Engineer: The target is an L,D-TPase catalytic domain-containing protein from Bacillota.

Target sequence: MNPIPQRKIMIRRSSRQIELYDGNQLLACYPCAVGKNATPTPLGNYAVSTKVINPGGAFGTRWLGLSLPDYGIHGTNKPSSIGTQASLGCIRMHNHHVEALYNQVGVGTPVVITE

Starting nanobody, numbered sequentially along the chain: EVQLVESGGGLVQAGGSLRLFCAASGFTVSTYWTSWLRQAPGKRREWVALIYTSGRTEYADSVKDRFTISRDNAKNTVSLQMNSLKPEDTAIYFCARWTLIRVGSDARFDKYWGQGTQVTVSS

Predicted starting complex, target first:
Amino acid sequence: MNPIPQRKIMIRRSSRQIELYDGNQLLACYPCAVGKNATPTPLGNYAVSTKVINPGGAFGTRWLGLSLPDYGIHGTNKPSSIGTQASLGCIRMHNHHVEALYNQVGVGTPVVITE
Amino acid sequence: EVQLVESGGGLVQAGGSLRLFCAASGFTVSTYWTSWLRQAPGKRREWVALIYTSGRTEYADSVKDRFTISRDNAKNTVSLQMNSLKPEDTAIYFCARWTLIRVGSDARFDKYWGQGTQVTVSS
């Protein structure tokens, strides 16, 4: 069994990018949407708290809940918003990107949100 | 017993406004996510709006800037203000409580919803 706990998600709020690491090695980089200035995505160190398949609607195909209540990394029914500051705080990804991320991380995976 | 009762539906002319209410009993509405969904005849149920526990909101593109979801914690209700109504807004509107159900190492969102309230927008 491959150790999932060595993996880390970095969210770069200013560049609207999600990076997946295994130790110090970058495995993938995905564009995302982050919160608007009035409802910014909170910086900090979190962890994946829940993994949900097919949440539907605005959340698209996957939800990765953070250890911060009401916040998550999720898919979207608004793919044109990806790469922008369009959300009310959650992190949006293209559905096929969040599906790939979902399969590569587990509950407890560190999630760091920085500029 | 958990219950959600939608009300406030009716017949309204295009361009008009209507306010829907969702009365919750058996739970505190502010501790769950609540959404409005709608189902037009012959169509699948579609998501309309969501309010988080924090009070943050989300909207479907088709209703953004026309509809407003809000919560009254003292009355334990969620409402949907619908402005600039169009005939395509004609549907049964449902409110739904979202809960998280663990399934092994994953989870699913489970939705509990009421019986709905009919909105008919005439041209």
């Amino acid at each position: 069994m491959n150790p999932i706990p060595q993996r880390k998600i970095m969210i770069r709020r200013s560049s609207r990018q999600i990076e997946l690491y295994d130790g110090n090695q970058l495995l993938a980089c995905y564009p995302c949407a982050v919160g608007k200035n009035a409802t910014p995505t909170p910086l900090g160190n979190y962890a994946v708290s829940t993994k949900v398949i097919n949440p539907g609607g605005a959340f698209g195909t996957r939800w990765l809940g953070l250890s911060l209540p009401d916040y998550g990394i999720h898919g979207t029914n608004k793919p044109s918003s990806i790469g922008t500051q369009a959300s009310l705080g959650c992190i949006r990804m293209h559905n096929h990107h969040v599906e790939a991320l979902y399969n590569q991380v587990g509950v407890g995976t560190p999630v760091v949100i920085t500029e | 017993e958990v219950q959600l009762v939608e009300s406030g539906g009716g017949l309204v002319q295009a361009g008009g406004s209507l306010r829907l209410f969702c009365a919750a009993s058996g739970f505190t509405v502010s501790t769950y996510w609540t959404s409005w969904l709608r189902q037009a005849p012959g169509k699948r149920r579609e998501w309309v709006a969501l309010i988080y526990t924090s009070g943050r909101t989300e909207y479907a593109d088709s209703v953004k800037d026309r509809f407003t979801i809000s919560r009254d914690n003292a009355k334990n209700t969620v409402s949907l203000q619908m402005n600039s109504l169009k005939p395509e807004d004609t549907a049964i509107y449902f409110c739904a409580r979202w809960t998280l159900i663990r399934v092994g190492s994953d989870a699913r969102f489970d939705k509990y919803w009421g019986q709905g309230t009919q909105v008919t927008v005439s041209s």

Analyst: All structures and binding changes here are computed predictions, not measurements.

Engineer: What does isoleucine in place of the binder's Arg56, in CDR2, do?

Analyst: It is predicted to destabilize the complex severely. Arg56 hydrogen-bonds to the backbone of target Asp70 and Leu88 and rests against Tyr71. The variant has no reliable docked position, plausibly because a short, branched hydrocarbon cannot supply those bonds.

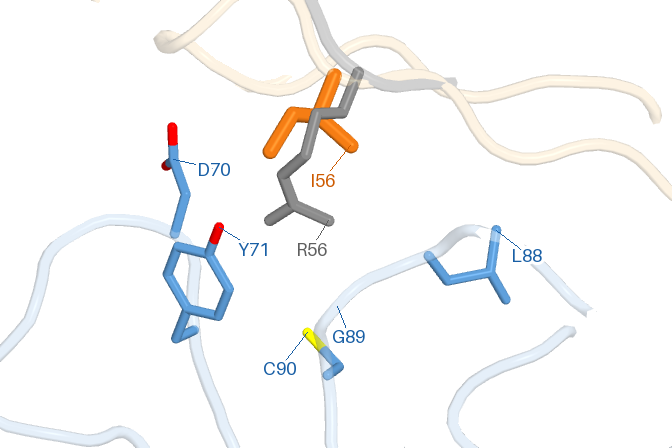
Isoleucine (orange) in place of Arg56 (gray), with target residues including Asp70, Tyr71 and Leu88 in blue. Here and below, any dashes link polar atoms that lie close in one sampled model; a bond that most other predictions lack is treated as absent in the text.

Engineer: And arginine in place of Tyr52 with asparagine in place of Glu58, both in CDR2?

Analyst: Computed binding goes down sharply. Tyr52 lies against target Phe59 and Asp70, while Glu58 forms a salt bridge with target Arg92. The variant gives up both a ring and a negative charge and cannot be placed with confidence. Either mutation could be responsible.

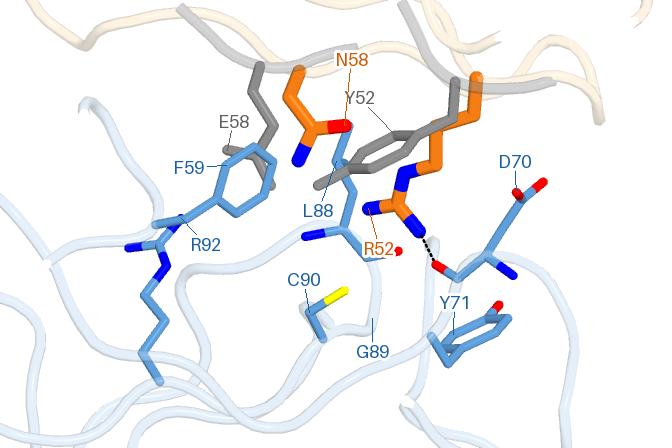
Arginine in place of Tyr52 and asparagine in place of Glu58, with target Phe59, Asp70 and Arg92.

Engineer: What about tryptophan in place of Tyr52?

Analyst: Predicted binding is about the same. The larger ring keeps target Phe59 and Asp70 and also reaches Trp63 and Cys90. Nearby, binder Arg56 trades its hydrogen bond to the Asp70 backbone for one to target Tyr71. The added contacts bring no clear benefit, so tyrosine stays.

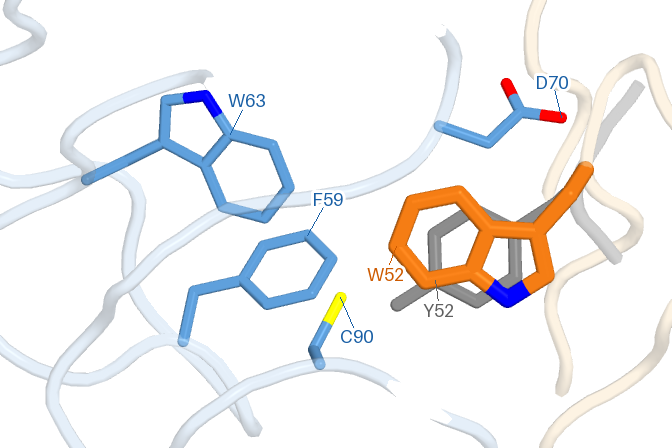
Tryptophan in place of Tyr52, with target Phe59, Trp63, Asp70 and Cys90.

Engineer: Tyrosine in place of Trp33 in CDR1, with glutamate in place of Leu50 in CDR2?

Analyst: That variant is far inferior by the score, and its docking is uncertain. Both original residues touch target Phe59, and Trp33 also meets Trp63 and hydrogen-bonds to Asp70. A smaller ring and a new charge probably suit this aromatic patch poorly, though their effects cannot be separated.

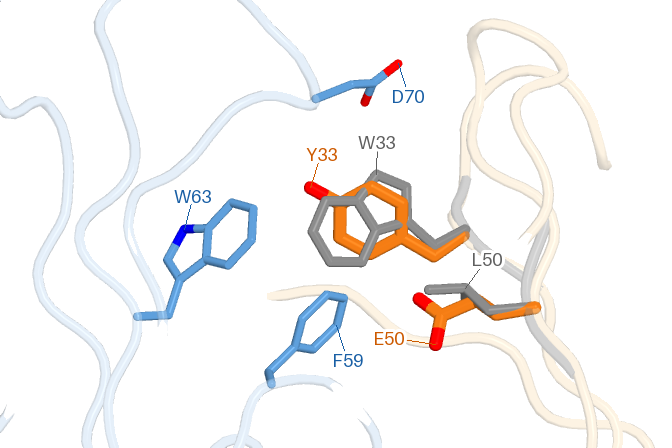
Tyrosine in place of Trp33 and glutamate in place of Leu50, overlaid on the earlier pose with target Phe59, Trp63 and Asp70.

Engineer: How does lysine in place of Arg108, in CDR3, fare?

Analyst: Computed binding holds steady, and the mutation is not kept. Arginine only grazes target Val52 and Ile53, and lysine grazes Val52. Exchanging positive side chains at so marginal a contact seems to matter little.

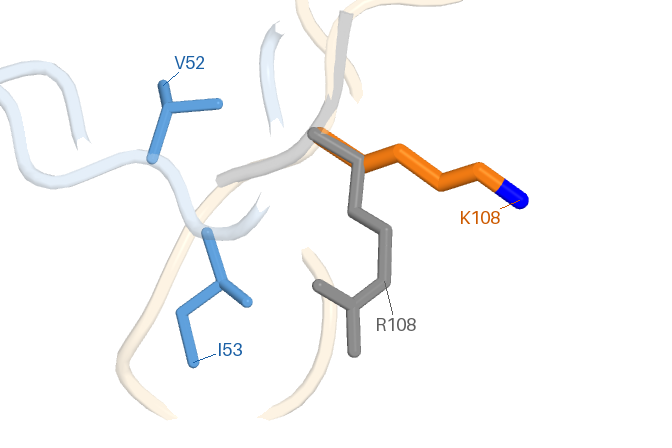
Lysine in place of Arg108, with target Val52 and Ile53.

Engineer: Suppose CDR3 takes leucine in place of Arg102, glycine in place of Ser105 and valine in place of Phe109.

Analyst: Together they are predicted to diminish binding greatly, leaving no dependable pose. Arg102 and Ser105 have no persistent target contact, whereas Phe109 nestles against target Val52, Pro55 and Trp63. Valine may be too small to fill that space, but glycine could also loosen the loop.

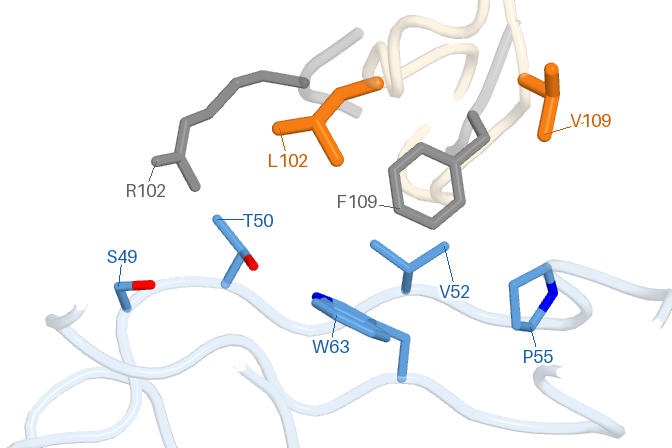
Valine in place of Phe109 and leucine in place of Arg102, overlaid on the earlier pose with target Val52, Pro55 and Trp63.

Engineer: Isoleucine in place of Tyr52, asparagine in place of Arg102 and aspartate in place of Phe109?

Analyst: Computed binding falls steeply, and no convincing complex emerges. The binder loses one ring facing target Phe59 and another facing Val52, Pro55 and Trp63. Burying aspartate on that nonpolar surface is likely costly, although this variant does not isolate it.

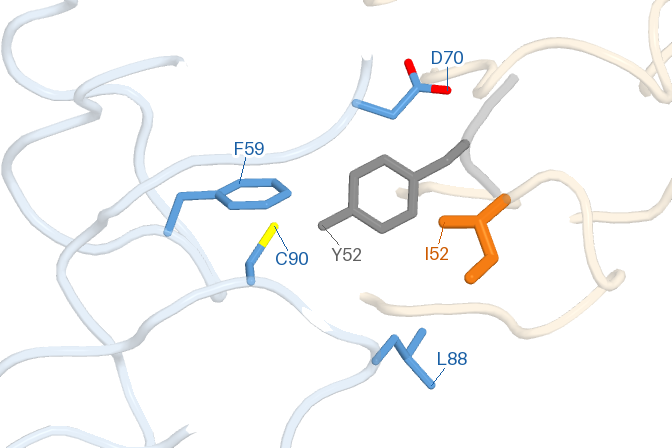
Isoleucine in place of Tyr52, with target Phe59 and Asp70.

Engineer: What of isoleucine in place of Arg108 and lysine in place of Phe109?

Analyst: The pair is predicted to destabilize the complex heavily, with no trustworthy placement. Since Arg108 only skims the target, the likelier cause is putting a charge where Phe109 meets hydrophobic residues.

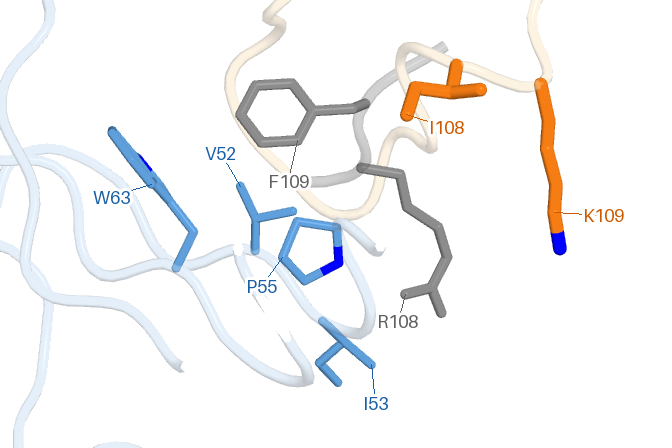
Lysine in place of Phe109 and isoleucine in place of Arg108, overlaid on the earlier pose with target Val52, Ile53, Pro55 and Trp63.

Engineer: And lysine in place of Arg56 with tyrosine in place of Phe109?

Analyst: It is far inferior by the score, and the binding mode is unresolved. Lysine keeps the charge but lacks the branched group of hydrogen-bond donors that arginine offers the target backbone. Tyrosine adds a hydroxyl in nonpolar surroundings. Either conservative mutation might explain the loss.

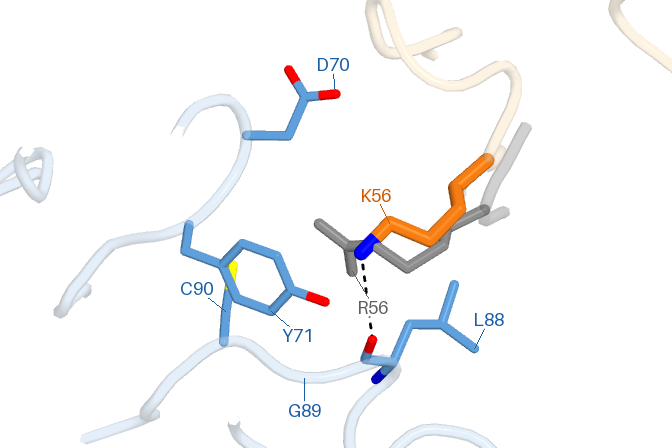
Lysine in place of Arg56, with target Asp70, Tyr71 and Leu88.

Engineer: Lysine in place of Ser54 in CDR2, with glutamate in place of Ser105 in CDR3?

Analyst: This is predicted to boost binding, and it becomes the working design. Position 54 keeps its backbone hydrogen bond to target Asp70, and position 105 still has no stable partner. Lysine near an aspartate might help electrostatically, but the contacts do not explain the gain.

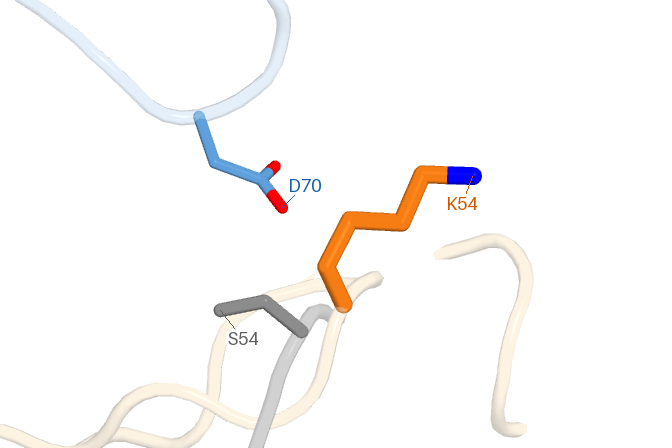
Lysine in place of Ser54, with target Asp70.

Engineer: What does phenylalanine in place of Tyr52 do?

Analyst: Computed binding is essentially unchanged, so the working design stands. The ring still meets target Phe59 and Asp70, suggesting that the hydroxyl is dispensable. Binder Glu58 regains its salt bridge to target Arg92, without evident benefit.

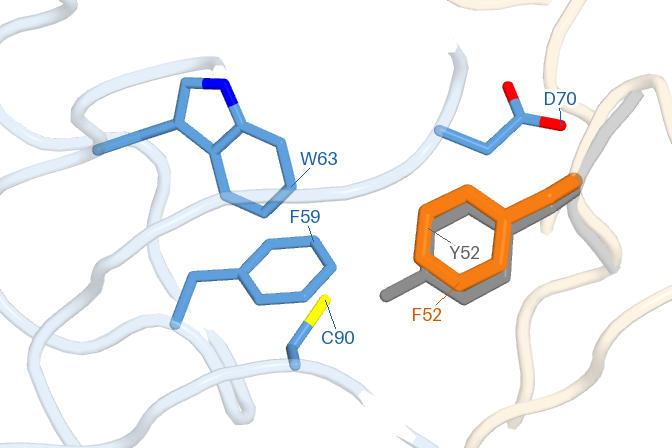
Phenylalanine in place of Tyr52, with target Phe59, Trp63 and Asp70.

Engineer: And phenylalanine in place of Tyr52 together with lysine in place of Thr53 and tyrosine in place of Arg108?

Analyst: Computed binding goes up, and all three enter the working design. Phe52 now also reaches target Trp63. Lys53 loses threonine's side-chain hydrogen bond to target Asp70 but keeps the backbone one, and Tyr108 remains peripheral.

Elsewhere in the binder, Lys54 settles against Asp70, Gly55 adds a backbone bond to it, and Trp47 meets target Gly57. Trp33 loses its bond to Asp70, and Phe109 leaves Trp63. A closer fit of CDR2 around Asp70 may account for the gain, but no single mutation can be credited.

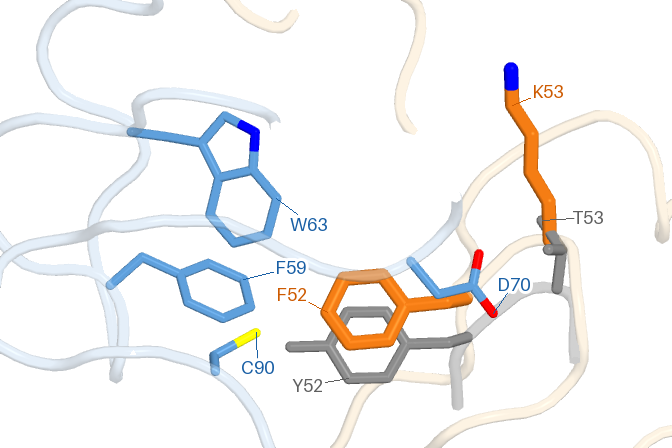
Phenylalanine in place of Tyr52 and lysine in place of Thr53, with target Phe59, Trp63 and Asp70.

Engineer: How about tryptophan in place of Arg56?

Analyst: It is predicted to diminish binding drastically. Tryptophan lies against target Tyr71 and Leu88 but makes neither of arginine's hydrogen bonds to the target backbone. The bond from binder Gly55 to Asp70 also disappears. Bulk apparently cannot replace that polar network.

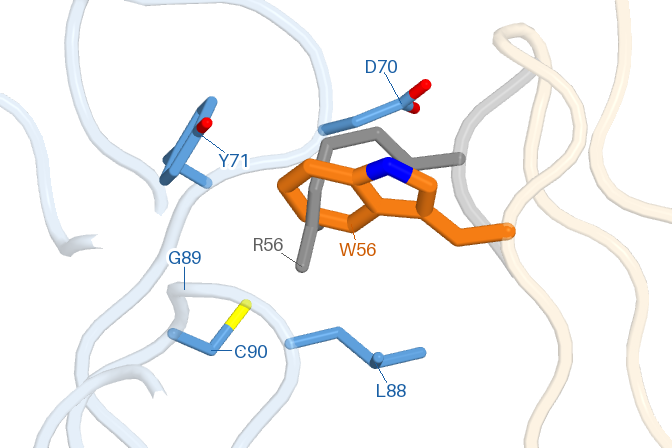
Tryptophan in place of Arg56, with target Asp70, Tyr71 and Leu88.

Engineer: And tryptophan in place of Leu50?

Analyst: That is predicted to stabilize the complex, and it joins the working design. Leucine touches only target Phe59, whereas tryptophan spreads over Gly57, Ala58 and Phe59. Those small residues probably leave room for a broad, flat ring. This seems to outweigh binder Trp47 losing Ala58 and Phe52 losing target Trp63.

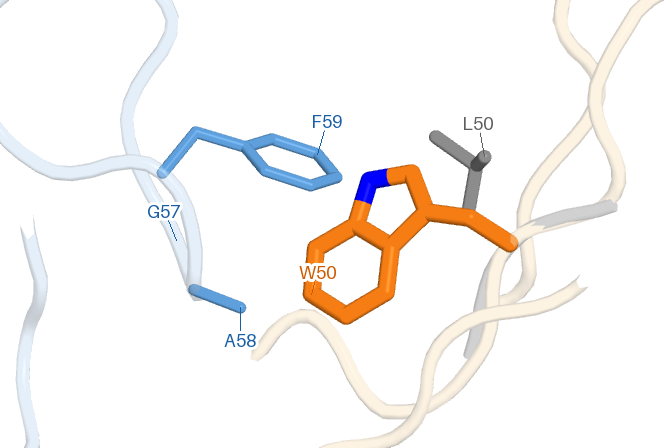
Tryptophan in place of Leu50, with target Gly57, Ala58 and Phe59.

Engineer: Tyrosine in place of Phe52, with glutamate in place of Arg56?

Analyst: Computed binding goes far down, with no credible docking. Tyrosine and phenylalanine are about equivalent in the earlier comparison, which points to glutamate. It cannot reproduce arginine's hydrogen bonding around target Tyr71 and Leu88, and it may repel Asp70.

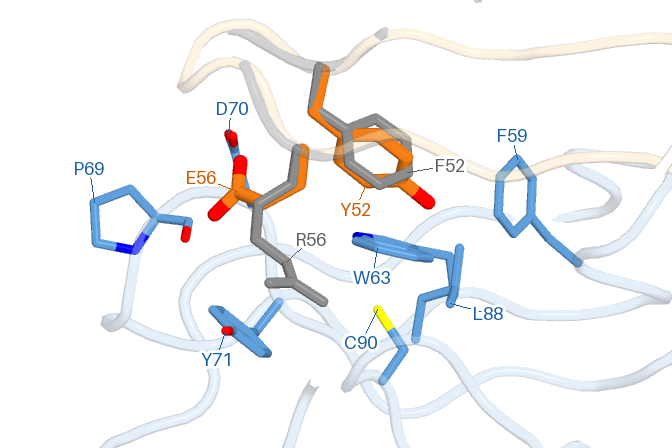
Glutamate in place of Arg56 and tyrosine in place of Phe52, overlaid on the earlier pose with target Phe59, Asp70, Tyr71 and Leu88.

Engineer: What about leucine in place of Trp50 and tyrosine in place of Glu105?

Analyst: The variant is inferior by the score and is set aside. Position 50 shrinks back to touching only target Phe59, while Tyr105 reaches target Met1 and Asn2. The decline fits losing tryptophan's coverage, though tyrosine's own effect is unknown.

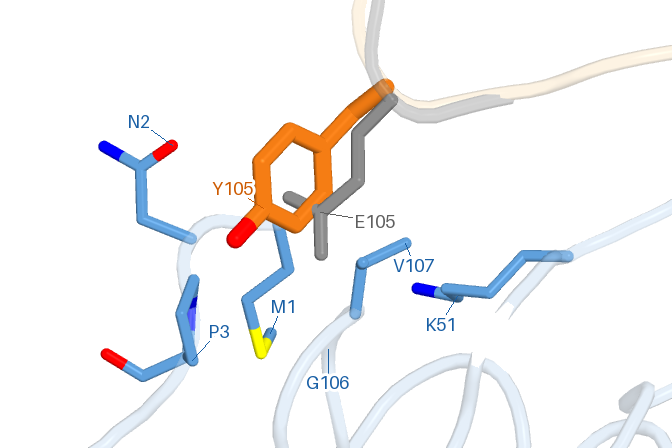
Tyrosine in place of Glu105, with target Met1, Asn2 and Lys51.

Engineer: And tyrosine in place of Trp98, in CDR3?

Analyst: It is predicted to destabilize the complex greatly. Trp98 spans target Pro55 and Phe59, while tyrosine holds no lasting contact. Binder Trp50 also loses target Gly57 and Ala58, and the Glu58 salt bridge breaks, suggesting that the larger ring helps seat the wider interface.

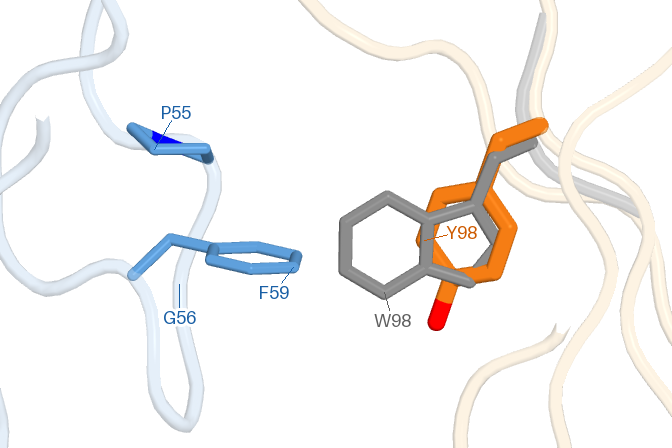
Tyrosine in place of Trp98, with target Pro55, Gly56 and Phe59.

Engineer: Which design is best overall?

Analyst: The working design carrying Trp50, Phe52, Lys53, Lys54, Glu105 and Tyr108. It is far superior to the start by the score, and its interface is predicted with confidence.

Its sequence: EVQLVESGGGLVQAGGSLRLFCAASGFTVSTYWTSWLRQAPGKRREWVAWIFKKGRTEYADSVKDRFTISRDNAKNTVSLQMNSLKPEDTAIYFCARWTLIRVGEDAYFDKYWGQGTQVTVSS

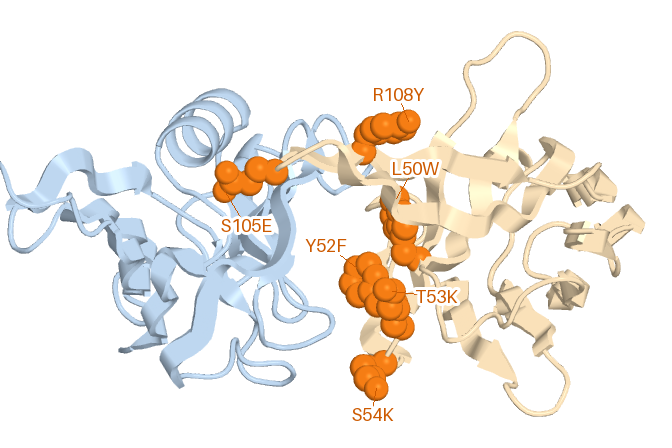
The final complex, with the target pale blue, the binder pale orange and side chains that differ from the start as orange spheres.

Engineer: What does this target want from a binder?

Analyst: The predictions favor aromatic side chains around target Phe59: tryptophan at binder positions 50 and 98, alongside the retained Trp33. Position 52 accepts phenylalanine, tyrosine or tryptophan.

They also favor a CDR2 backbone that hydrogen-bonds to target Asp70, with Arg56 reaching Tyr71 and the Leu88 backbone. Binder Glu58 and Asp61 supply negative partners for target Arg92 and Lys78. In CDR3, Phe109 covers target Val52 and Pro55, Asp106 bonds to Tyr102, and the Ala107 backbone pairs with the target strand at Lys51 and Ile53. No variant isolates the value of those salt bridges or these three CDR3 residues.

The predictions argue against replacing Arg56 or shrinking Trp98. With less certainty, because the mutations come in combinations, they also disfavor replacing Phe109 or putting charges at positions 50 and 52.